The starting design was a 120-residue nanobody (VHH) modelled against glutaredoxin.

Target sequence: MSYEELFPKLDAFVESNKVVLFMKGDPEAPKCGFSKKVVEALKNEGVESFAHMNILANDTLREGVKKYSDWPTYPQLYVDGEFVGGCDIVLQMAEDGELHELLLEKGVITA

Starting nanobody: QLQLVESGGGLVQPGGSLRLSCEASGFSIRFSLMGWYRQAPGKQRELVAYIIAGGGTKYADSVKGRFTISRDNAKNTVYLQMNSLRPEDTAIYYCAKNVRGGGPGPASYWGKGTPVTVSS

Folding the sequences together gives this model.
């Protein structure tokens, strides 16, 4: 699958799911500590279920999502079709309450 | 109902500066991925810079150290400060929401663009 074929599929995926995590491994079995920390941050905010892709399962996916976001590392969090950040950014947002505010504003969680 | 309105473009001499503004309406830029693209005559639209919800920024190699993307959440406005301008910076500059990288095309919304000409 070429990147030209991949990008429209990624568009559809991030647009059809409120929360998307591109990660190493799966939420129940993360394969790296950075991916694990973002999964935990989402669960701590009350996001118990979200869509994901394990980028270790497919080299085209692994390299293609980096080009799609123009971001070189994993995990990568999308909310409401928009790239939010990787591990360090998401954890900083969780620490200062901005992740909670984002999830409320986008209707992912409720008060 | 979403709108992006660019302003601040114009004619400037090499070495000069311009500040582009992008006023957004219909959504809050605070938690949006916002960016600037440009398209020179006969060229593909290329990403110049973006700023993500957490405040991280990224720049094309050709503009690093000369351009700065920023935002003012109270004014719902994104800026591109362009310093040390060169003739190769001549292009129409577009504000975009939901920048996805990977070349021209997929952002969710685009402004109409503001032309920048760098010429002596």
């Amino acid at each position: 699958m070429s990147y030209e074929e991949l990008f429209p599929k990624l568009d559809a995926f991030v647009e059809s799911n409120k929360v998307v995590l591109f990660m190493k491994g799966d939420p129940e079995a993360p394969k790296c500590g950075f991916s694990k920390k973002v999964v935990e941050a989402l669960k701590n905010e009350g996001v118990e279920s979200f869509a994901h892709m394990n980028i270790l399962a497919n080299d085209t996916l692994r390299e293609g999502v980096k080009k799609y976001s123009d971001w070189p590392t994993y995990p990568q969090l999308y909310v409401d079709g928009e790239f939010v950040g990787g591990c360090d950014i998401v954890l900083q947002m969780a620490e200062d309450g901005e992740l909670h505010e984002l999830l409320l504003e986008k209707g992912v969680i409720t008060a | 109902q979403l709108q992006l309105v660019e302003s601040g473009g114009g004619l400037v001499q090499p070495g000069g500066s311009l500040r582009l503004s992008c006023e957004a309406s219909g959504f809050s830029i605070r938690f949006s991925l916002m960016g600037w693209y440009r398209q020179a005559p006969g060229k593909q639209r290329e990403l110049v810079a973006y700023i993500i919800a957490g405040g991280g920024t990224k720049y094309a190699d050709s503009v690093k150290g000369r351009f700065t993307i920023s935002r003012d959440n109270a004014k719902n406005t994104v800026y591109l400060q362009m310093n040390s301008l060169r003739p190769e910076d001549t292009a129409i500059y577009y504000c975009a929401k939901n920048v996805r990288g990977g070349g021209p095309g997929p952002a969710s919304y685009w402004g109409k663009g503001t032309p920048v000409t760098v010429s002596s």

All structures and binding outcomes here were predicted by computer, not measured. Residues are numbered sequentially along each chain, not by an antibody scheme.

All three binding loops reached the target. In CDR1, Phe31 lay against the target's helical Met93, Glu101, Leu102 and Glu105. In CDR2, Ile52 covered target Trp71, Phe83 and Ile89, while Tyr50 and Lys58 engaged the loop around target Asp70. In CDR3, Lys97 formed a salt bridge with target Glu82, and Arg100 did so with target Asp11 and Glu15. Each new design was made from the best so far, called the template.

## Design 1: positions 28 and 102

Changing serine 28 to asparagine and glycine 102 to lysine was predicted to be harmless. Position 28 still only grazed target Glu105, while Lys102 settled against target Phe7 and Tyr68. The added contact brought no advantage, so the template stayed.

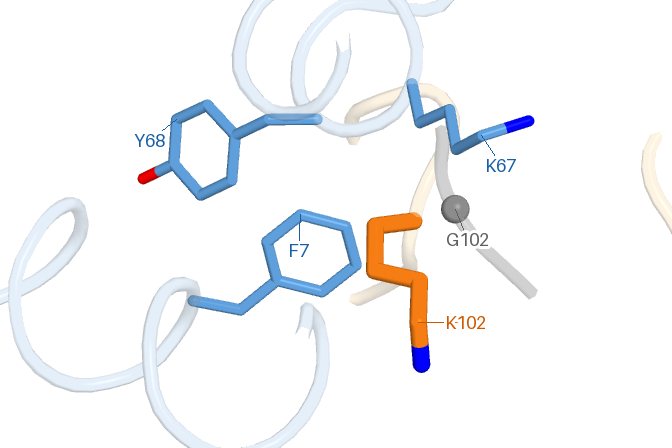
Glycine 102 to lysine near target Phe7, Lys67 and Tyr68, with the old residue gray, the new orange and the target blue. Throughout, dashed lines are the polar contacts of just the one model drawn; the discussion ignores those that don't recur across predictions.

## Design 2: position 100

Arginine 100 to serine was predicted to be harmful. Besides its salt bridges, the arginine had rested on target Tyr68 and hydrogen-bonded to the backbone of target Gly81. Short, uncharged serine probably could not replace these interactions, though this nanobody could not be placed reliably enough to tell.

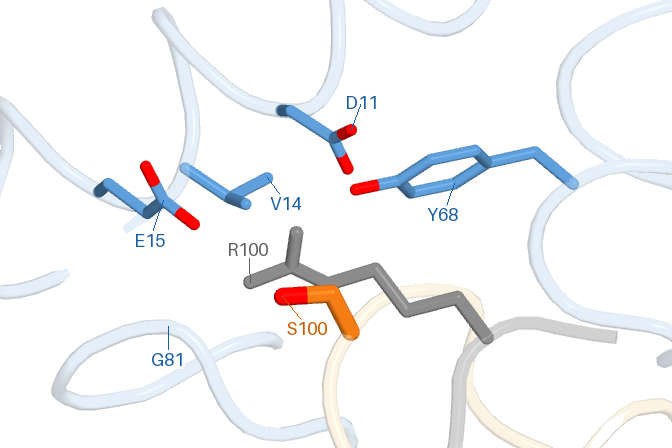
Arginine 100 to serine, with target Asp11, Glu15, Tyr68 and Gly81.

## Design 3: position 101

Glycine 101 to proline was predicted to be helpful. Where glycine had skimmed the surface, proline sat against target Ser69 and Asp70, and the binder's neighbouring Gly102 gained a backbone hydrogen bond with target Tyr68. Proline restricts backbone motion and may have held CDR3 in a suitable shape. This design became the template.

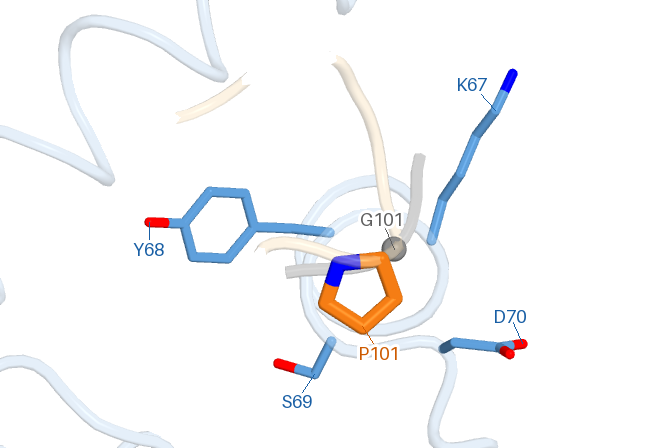
Glycine 101 to proline, beside target Tyr68, Ser69 and Asp70.

## Design 4: position 32

Serine 32 to asparagine came out as harmful in the prediction. The larger CDR1 side chain reached target Glu82 and hydrogen-bonded to target Lys106, both scarcely touched before. However, binder Phe31 lost contact with target Glu98, and binder Arg100 with target Tyr68, which may have outweighed the new bond.

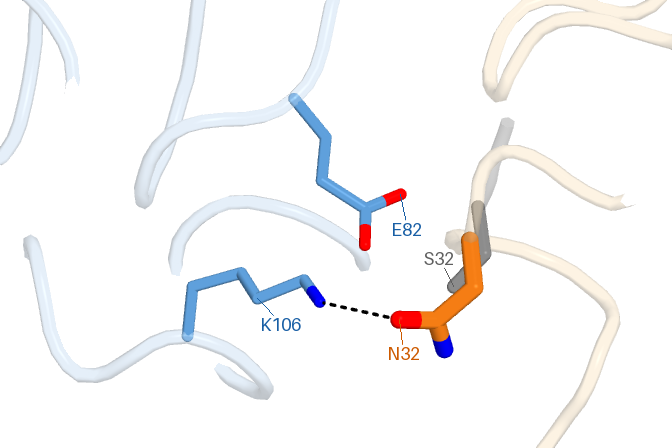
Serine 32 to asparagine, with target Glu82 and Lys106.

## Design 5: positions 56 and 99

Together, glycine 56 to tyrosine and valine 99 to arginine were predicted to be very helpful. Neither old residue had made lasting contact. The nanobody shifted, and Tyr56 in CDR2 laid its ring against the target's hydrophobic Trp71 and Ile89. Arg99 in CDR3 met target Gly81 and Glu82, hydrogen-bonded to the backbone of target Asp80, and paired backbone to backbone with the target strand at Phe83. Either substitution could have driven the gain, and both were carried forward.

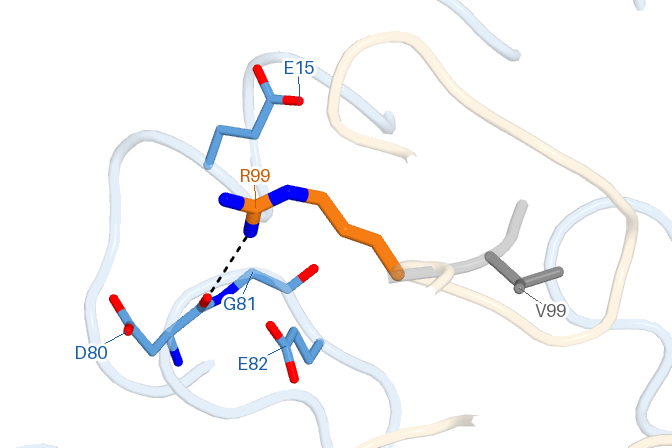
Valine 99 to arginine, near target Glu15, Asp80, Gly81 and Glu82.

## Design 6: positions 28 and 52

Serine 28 to leucine with isoleucine 52 to leucine was predicted to be helpful. Leu28 leaned on target Glu105, which serine had hardly reached. Leu52 kept target Trp71 and Phe83 but gave up Ile89. Other contacts also went, including binder Arg30's salt bridge to target Glu101, so the benefit had no obvious structural source. Both leucines joined the template.

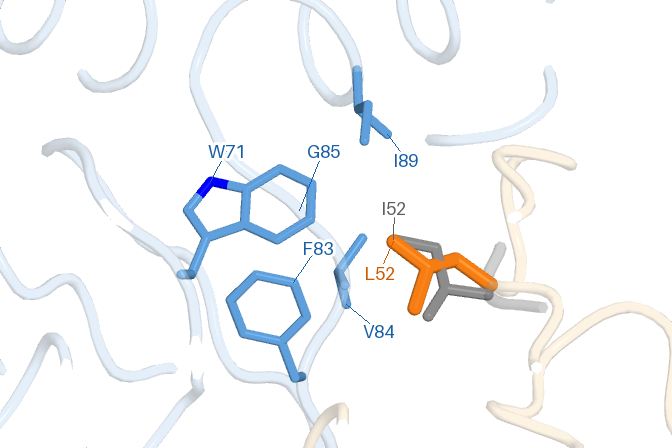
Isoleucine 52 to leucine, among target Trp71, Phe83 and Ile89.

## Design 7: positions 33 and 102

The pairing of leucine 33 to isoleucine and glycine 102 to glutamate was predicted to be very harmful. Ile33 made closer contact with target Phe83, while Glu102 only brushed the target from Lys67 to Asp70. A negative charge near that aspartate, lost glycine flexibility or isoleucine's branching could each have been responsible.

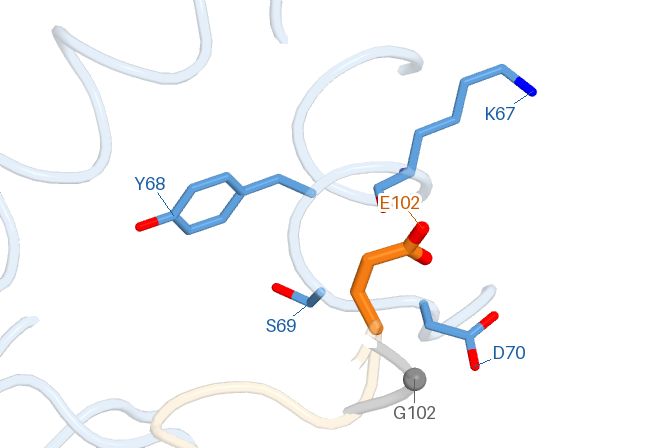
Glycine 102 to glutamate, alongside target Lys67 through Asp70.

## Design 8: positions 54 and 99

Glycine 54 to valine and arginine 99 to valine were predicted to be strongly harmful together. Val54 reached target Ile89, but Val99 lost the hydrogen bonds to target Asp80 and Phe83. The nanobody shifted, and its Arg100 and Pro101 shed contacts too. This suggested a loosened CDR3, although Val54 may have contributed.

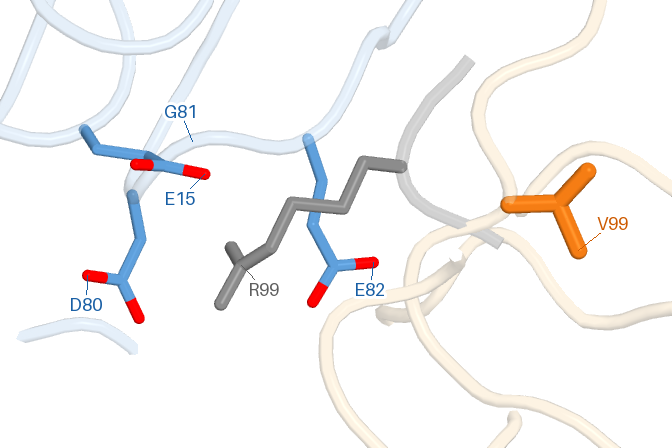
Arginine 99 to valine, with target Glu15, Asp80, Gly81 and Glu82.

## Design 9: position 100

Arginine 100 to tryptophan was predicted to be very harmful. The ring still lay on target Tyr68, but arginine's hydrogen bond to that residue's backbone and its contact with target Tyr78 were gone. With serine also disfavored, the site seemed to need arginine's combination of reach, charge and hydrogen bonding.

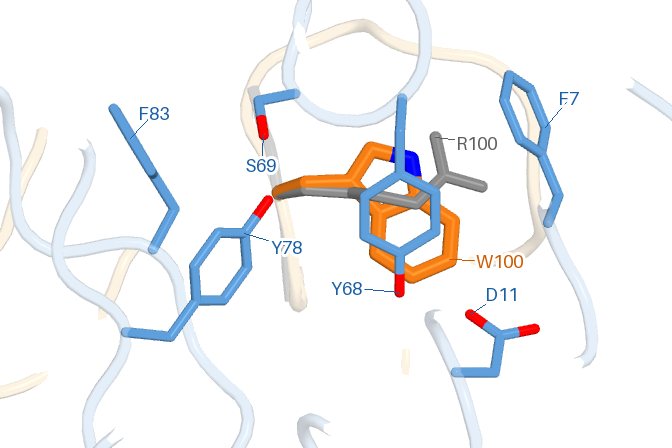
Arginine 100 to tryptophan, amid target Asp11, Tyr68, Tyr78 and Phe83.

## Design 10: position 99

On its own, arginine 99 to methionine was predicted to be harmful. Methionine preserved the backbone pairing with target Phe83 and touched target Glu15, but lost the hydrogen bond to target Asp80. Length alone apparently could not replace a positive, hydrogen-bonding tip in these acidic surroundings.

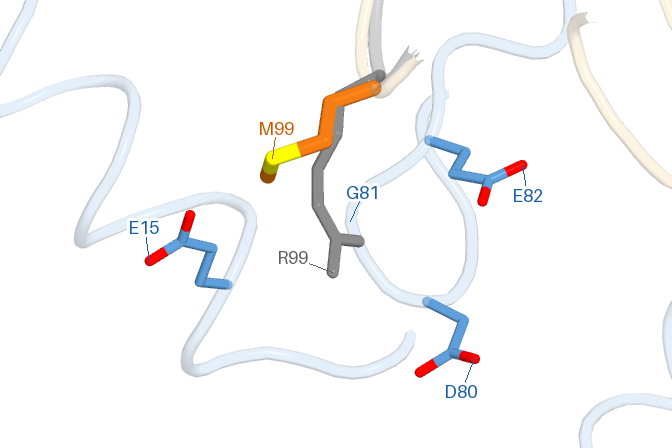
Arginine 99 to methionine, near target Glu15, Asp80 and Glu82.

## Design 11: positions 56 and 97

Tyrosine 56 to histidine plus lysine 97 to arginine was predicted to be harmless, and the template was unchanged. His56 still offered a ring to target Trp71 and Ile89. Arg97 kept the salt bridge to target Glu82, though close to the like charge of target Lys106. Each substitution seemed to preserve the chemistry that mattered.

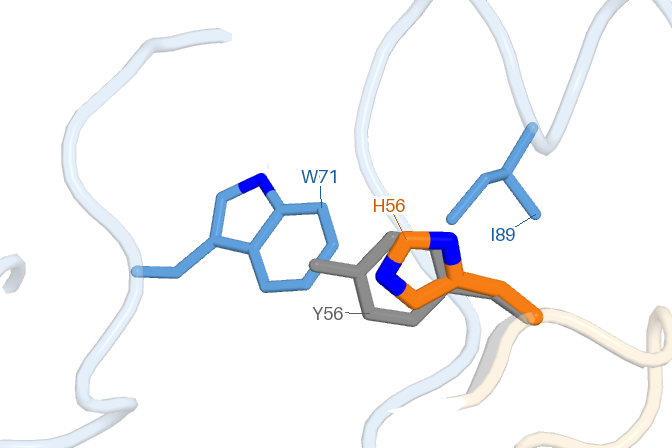
Tyrosine 56 to histidine, with target Trp71 and Ile89.

## Design 12: positions 32 and 106

Combining serine 32 to asparagine with proline 106 to alanine was predicted to be helpful, and both entered the template. Asn32 and the backbone of binder Phe31 hydrogen-bonded to target Lys106. Binder Arg99 exchanged its bond to target Asp80 for salt bridges with target Asp11 and Glu15. Ala106 made no stable contact, so any contribution from it was probably indirect, through the shape of CDR3.

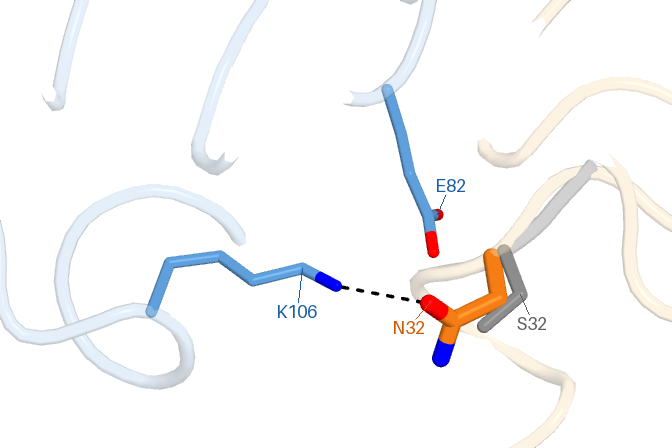
Serine 32 to asparagine, beside target Glu82 and Lys106.

## Design 13: positions 33 and 99

Leucine 33 to arginine with arginine 99 to phenylalanine was predicted to be very harmful. Arg33 reached target Phe83 and the backbone of target Ser69, but Phe99 lost both the salt bridges and the strand pairing. As in the design that restored Val99, the nanobody moved and neighbouring CDR3 contacts fell away, though the two substitutions could not be judged separately.

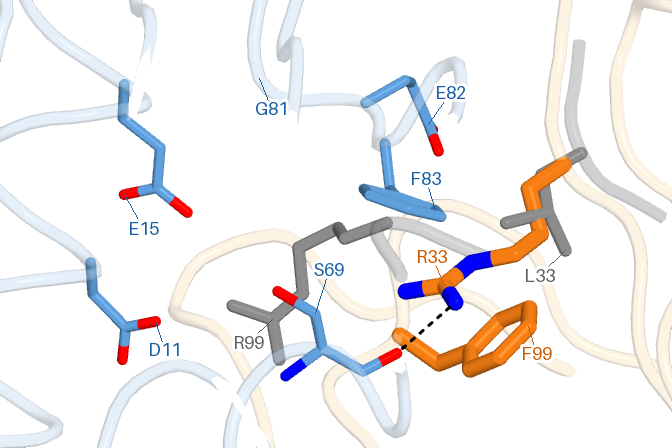
Leucine 33 to arginine and arginine 99 to phenylalanine, with target Asp11, Glu15, Ser69 and Phe83.

## Design 14: positions 32 and 98

Asparagine 32 to serine and asparagine 98 to methionine were predicted to be neutral, leaving the template in place. Both new residues merely grazed target Glu82. The hydrogen bonds to target Lys106 and binder Arg99's salt bridges disappeared, so they were either dispensable or offset by new CDR3 contacts with target Ser69 and Phe7.

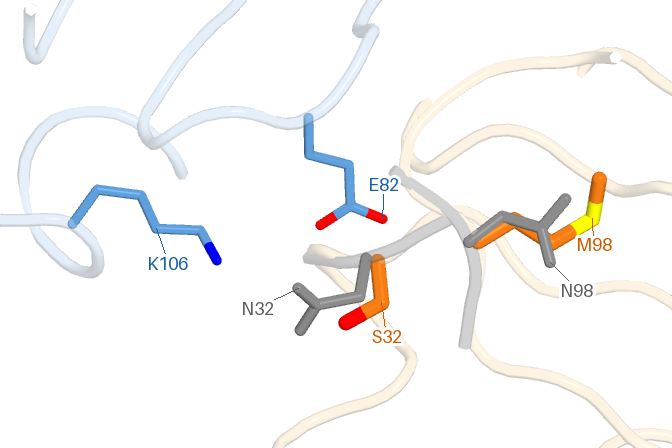
Asparagine 32 to serine and asparagine 98 to methionine, near target Glu82 and Lys106.

## Design 15: positions 101 and 102

Changing proline 101 to histidine and glycine 102 to asparagine was predicted to be severely harmful. His101 added hydrogen bonds to the target backbone at Ser69 and Asp70, while Asn102 found no steady partner. Binder Arg100 lost its backbone bond to target Tyr68 and its contact with target Tyr78. The proline and glycine may have shaped a turn that positioned this arginine.

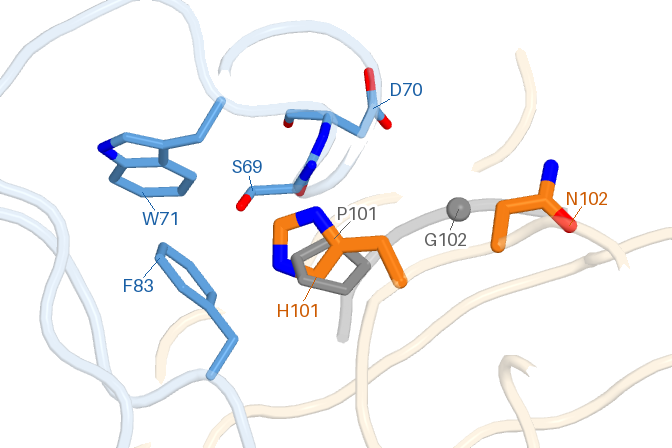
Proline 101 to histidine and glycine 102 to asparagine, with target Ser69, Asp70, Trp71 and Phe83.

## Design 16: position 32

Asparagine 32 to serine alone was predicted to be harmless, despite removing the hydrogen bonds to target Lys106. Since asparagine had been harmful on an earlier template and was dispensable here, binder Ala106 was the likelier source of the gain in design 12. The template kept Asn32.

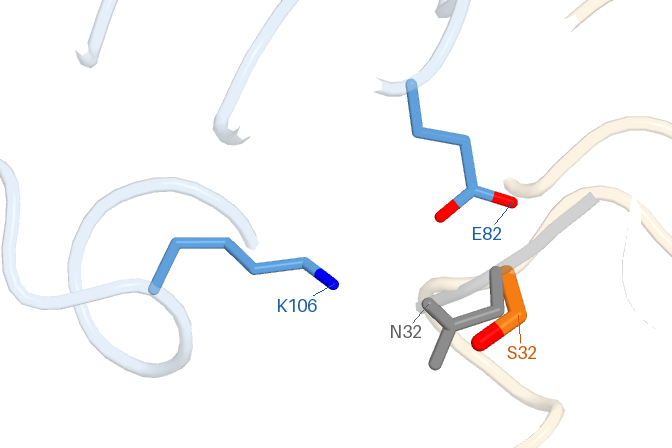
Asparagine 32 to serine, with target Glu82 and Lys106.

## Design 17: positions 33 and 54

Leucine 33 to histidine together with glycine 54 to valine was predicted to be very harmful. Both positions had made only faint contact. Now His33 bonded to the backbone of target Phe83 and Val54 met target Ile89, but binder Leu52 came off that phenylalanine and CDR1 lost its bonds to target Lys106. The new side chains may have displaced better interactions.

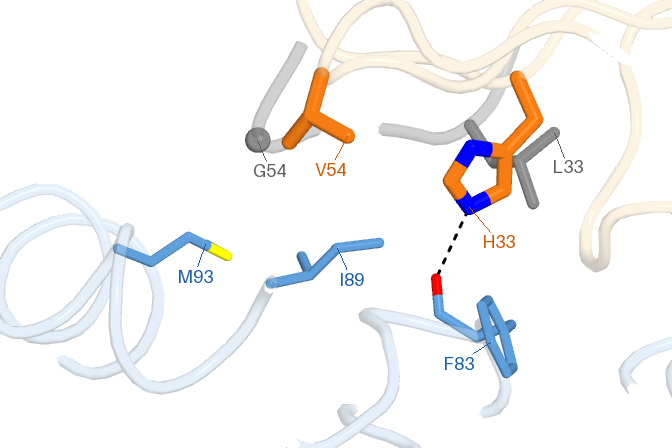
Leucine 33 to histidine and glycine 54 to valine, near target Phe83, Ile89 and Met93.

## The resulting nanobody

Design 12 was the best overall and was predicted to bind far better than the start. It carried Leu28, Asn32, Leu52, Tyr56, Arg99, Pro101 and Ala106.

Final sequence: QLQLVESGGGLVQPGGSLRLSCEASGFLIRFNLMGWYRQAPGKQRELVAYILAGGYTKYADSVKGRFTISRDNAKNTVYLQMNSLRPEDTAIYYCAKNRRPGGPGAASYWGKGTPVTVSS

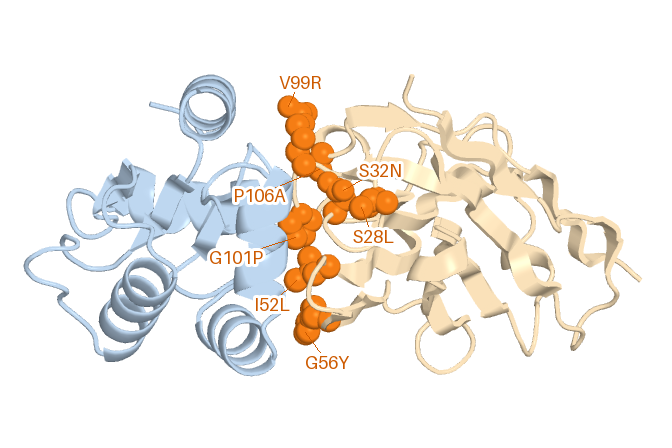
The final complex, with the target pale blue, the nanobody pale orange and the side chains that differ from the start as orange spheres.

The predictions most clearly favored arginines at binder positions 99 and 100. The first paired with the target strand at Phe83 and reached the acidic Asp11 and Glu15, while the second engaged target Asp11, Tyr68 and Tyr78. Proline was favored at binder position 101, and probably alanine over proline at 106.

In CDR2, the favored designs covered the target's hydrophobic Trp71, Phe83 and Ile89 with leucine at 52 and a ring, tyrosine or histidine, at 56. They also kept a positive residue at 97 opposite target Glu82, and Phe31 against the target helix around Leu102, although the need for these two features went untested.

The predictions argued against replacing either key arginine with an uncharged residue. Designs that altered binder Leu33 or Gly54, or put glutamate or asparagine at 102, also fared badly, though always with two substitutions at once. Overall, the predictions favored preserving the CDR3 arginine contacts and the hydrophobic cover over adding hydrogen bonds at their expense.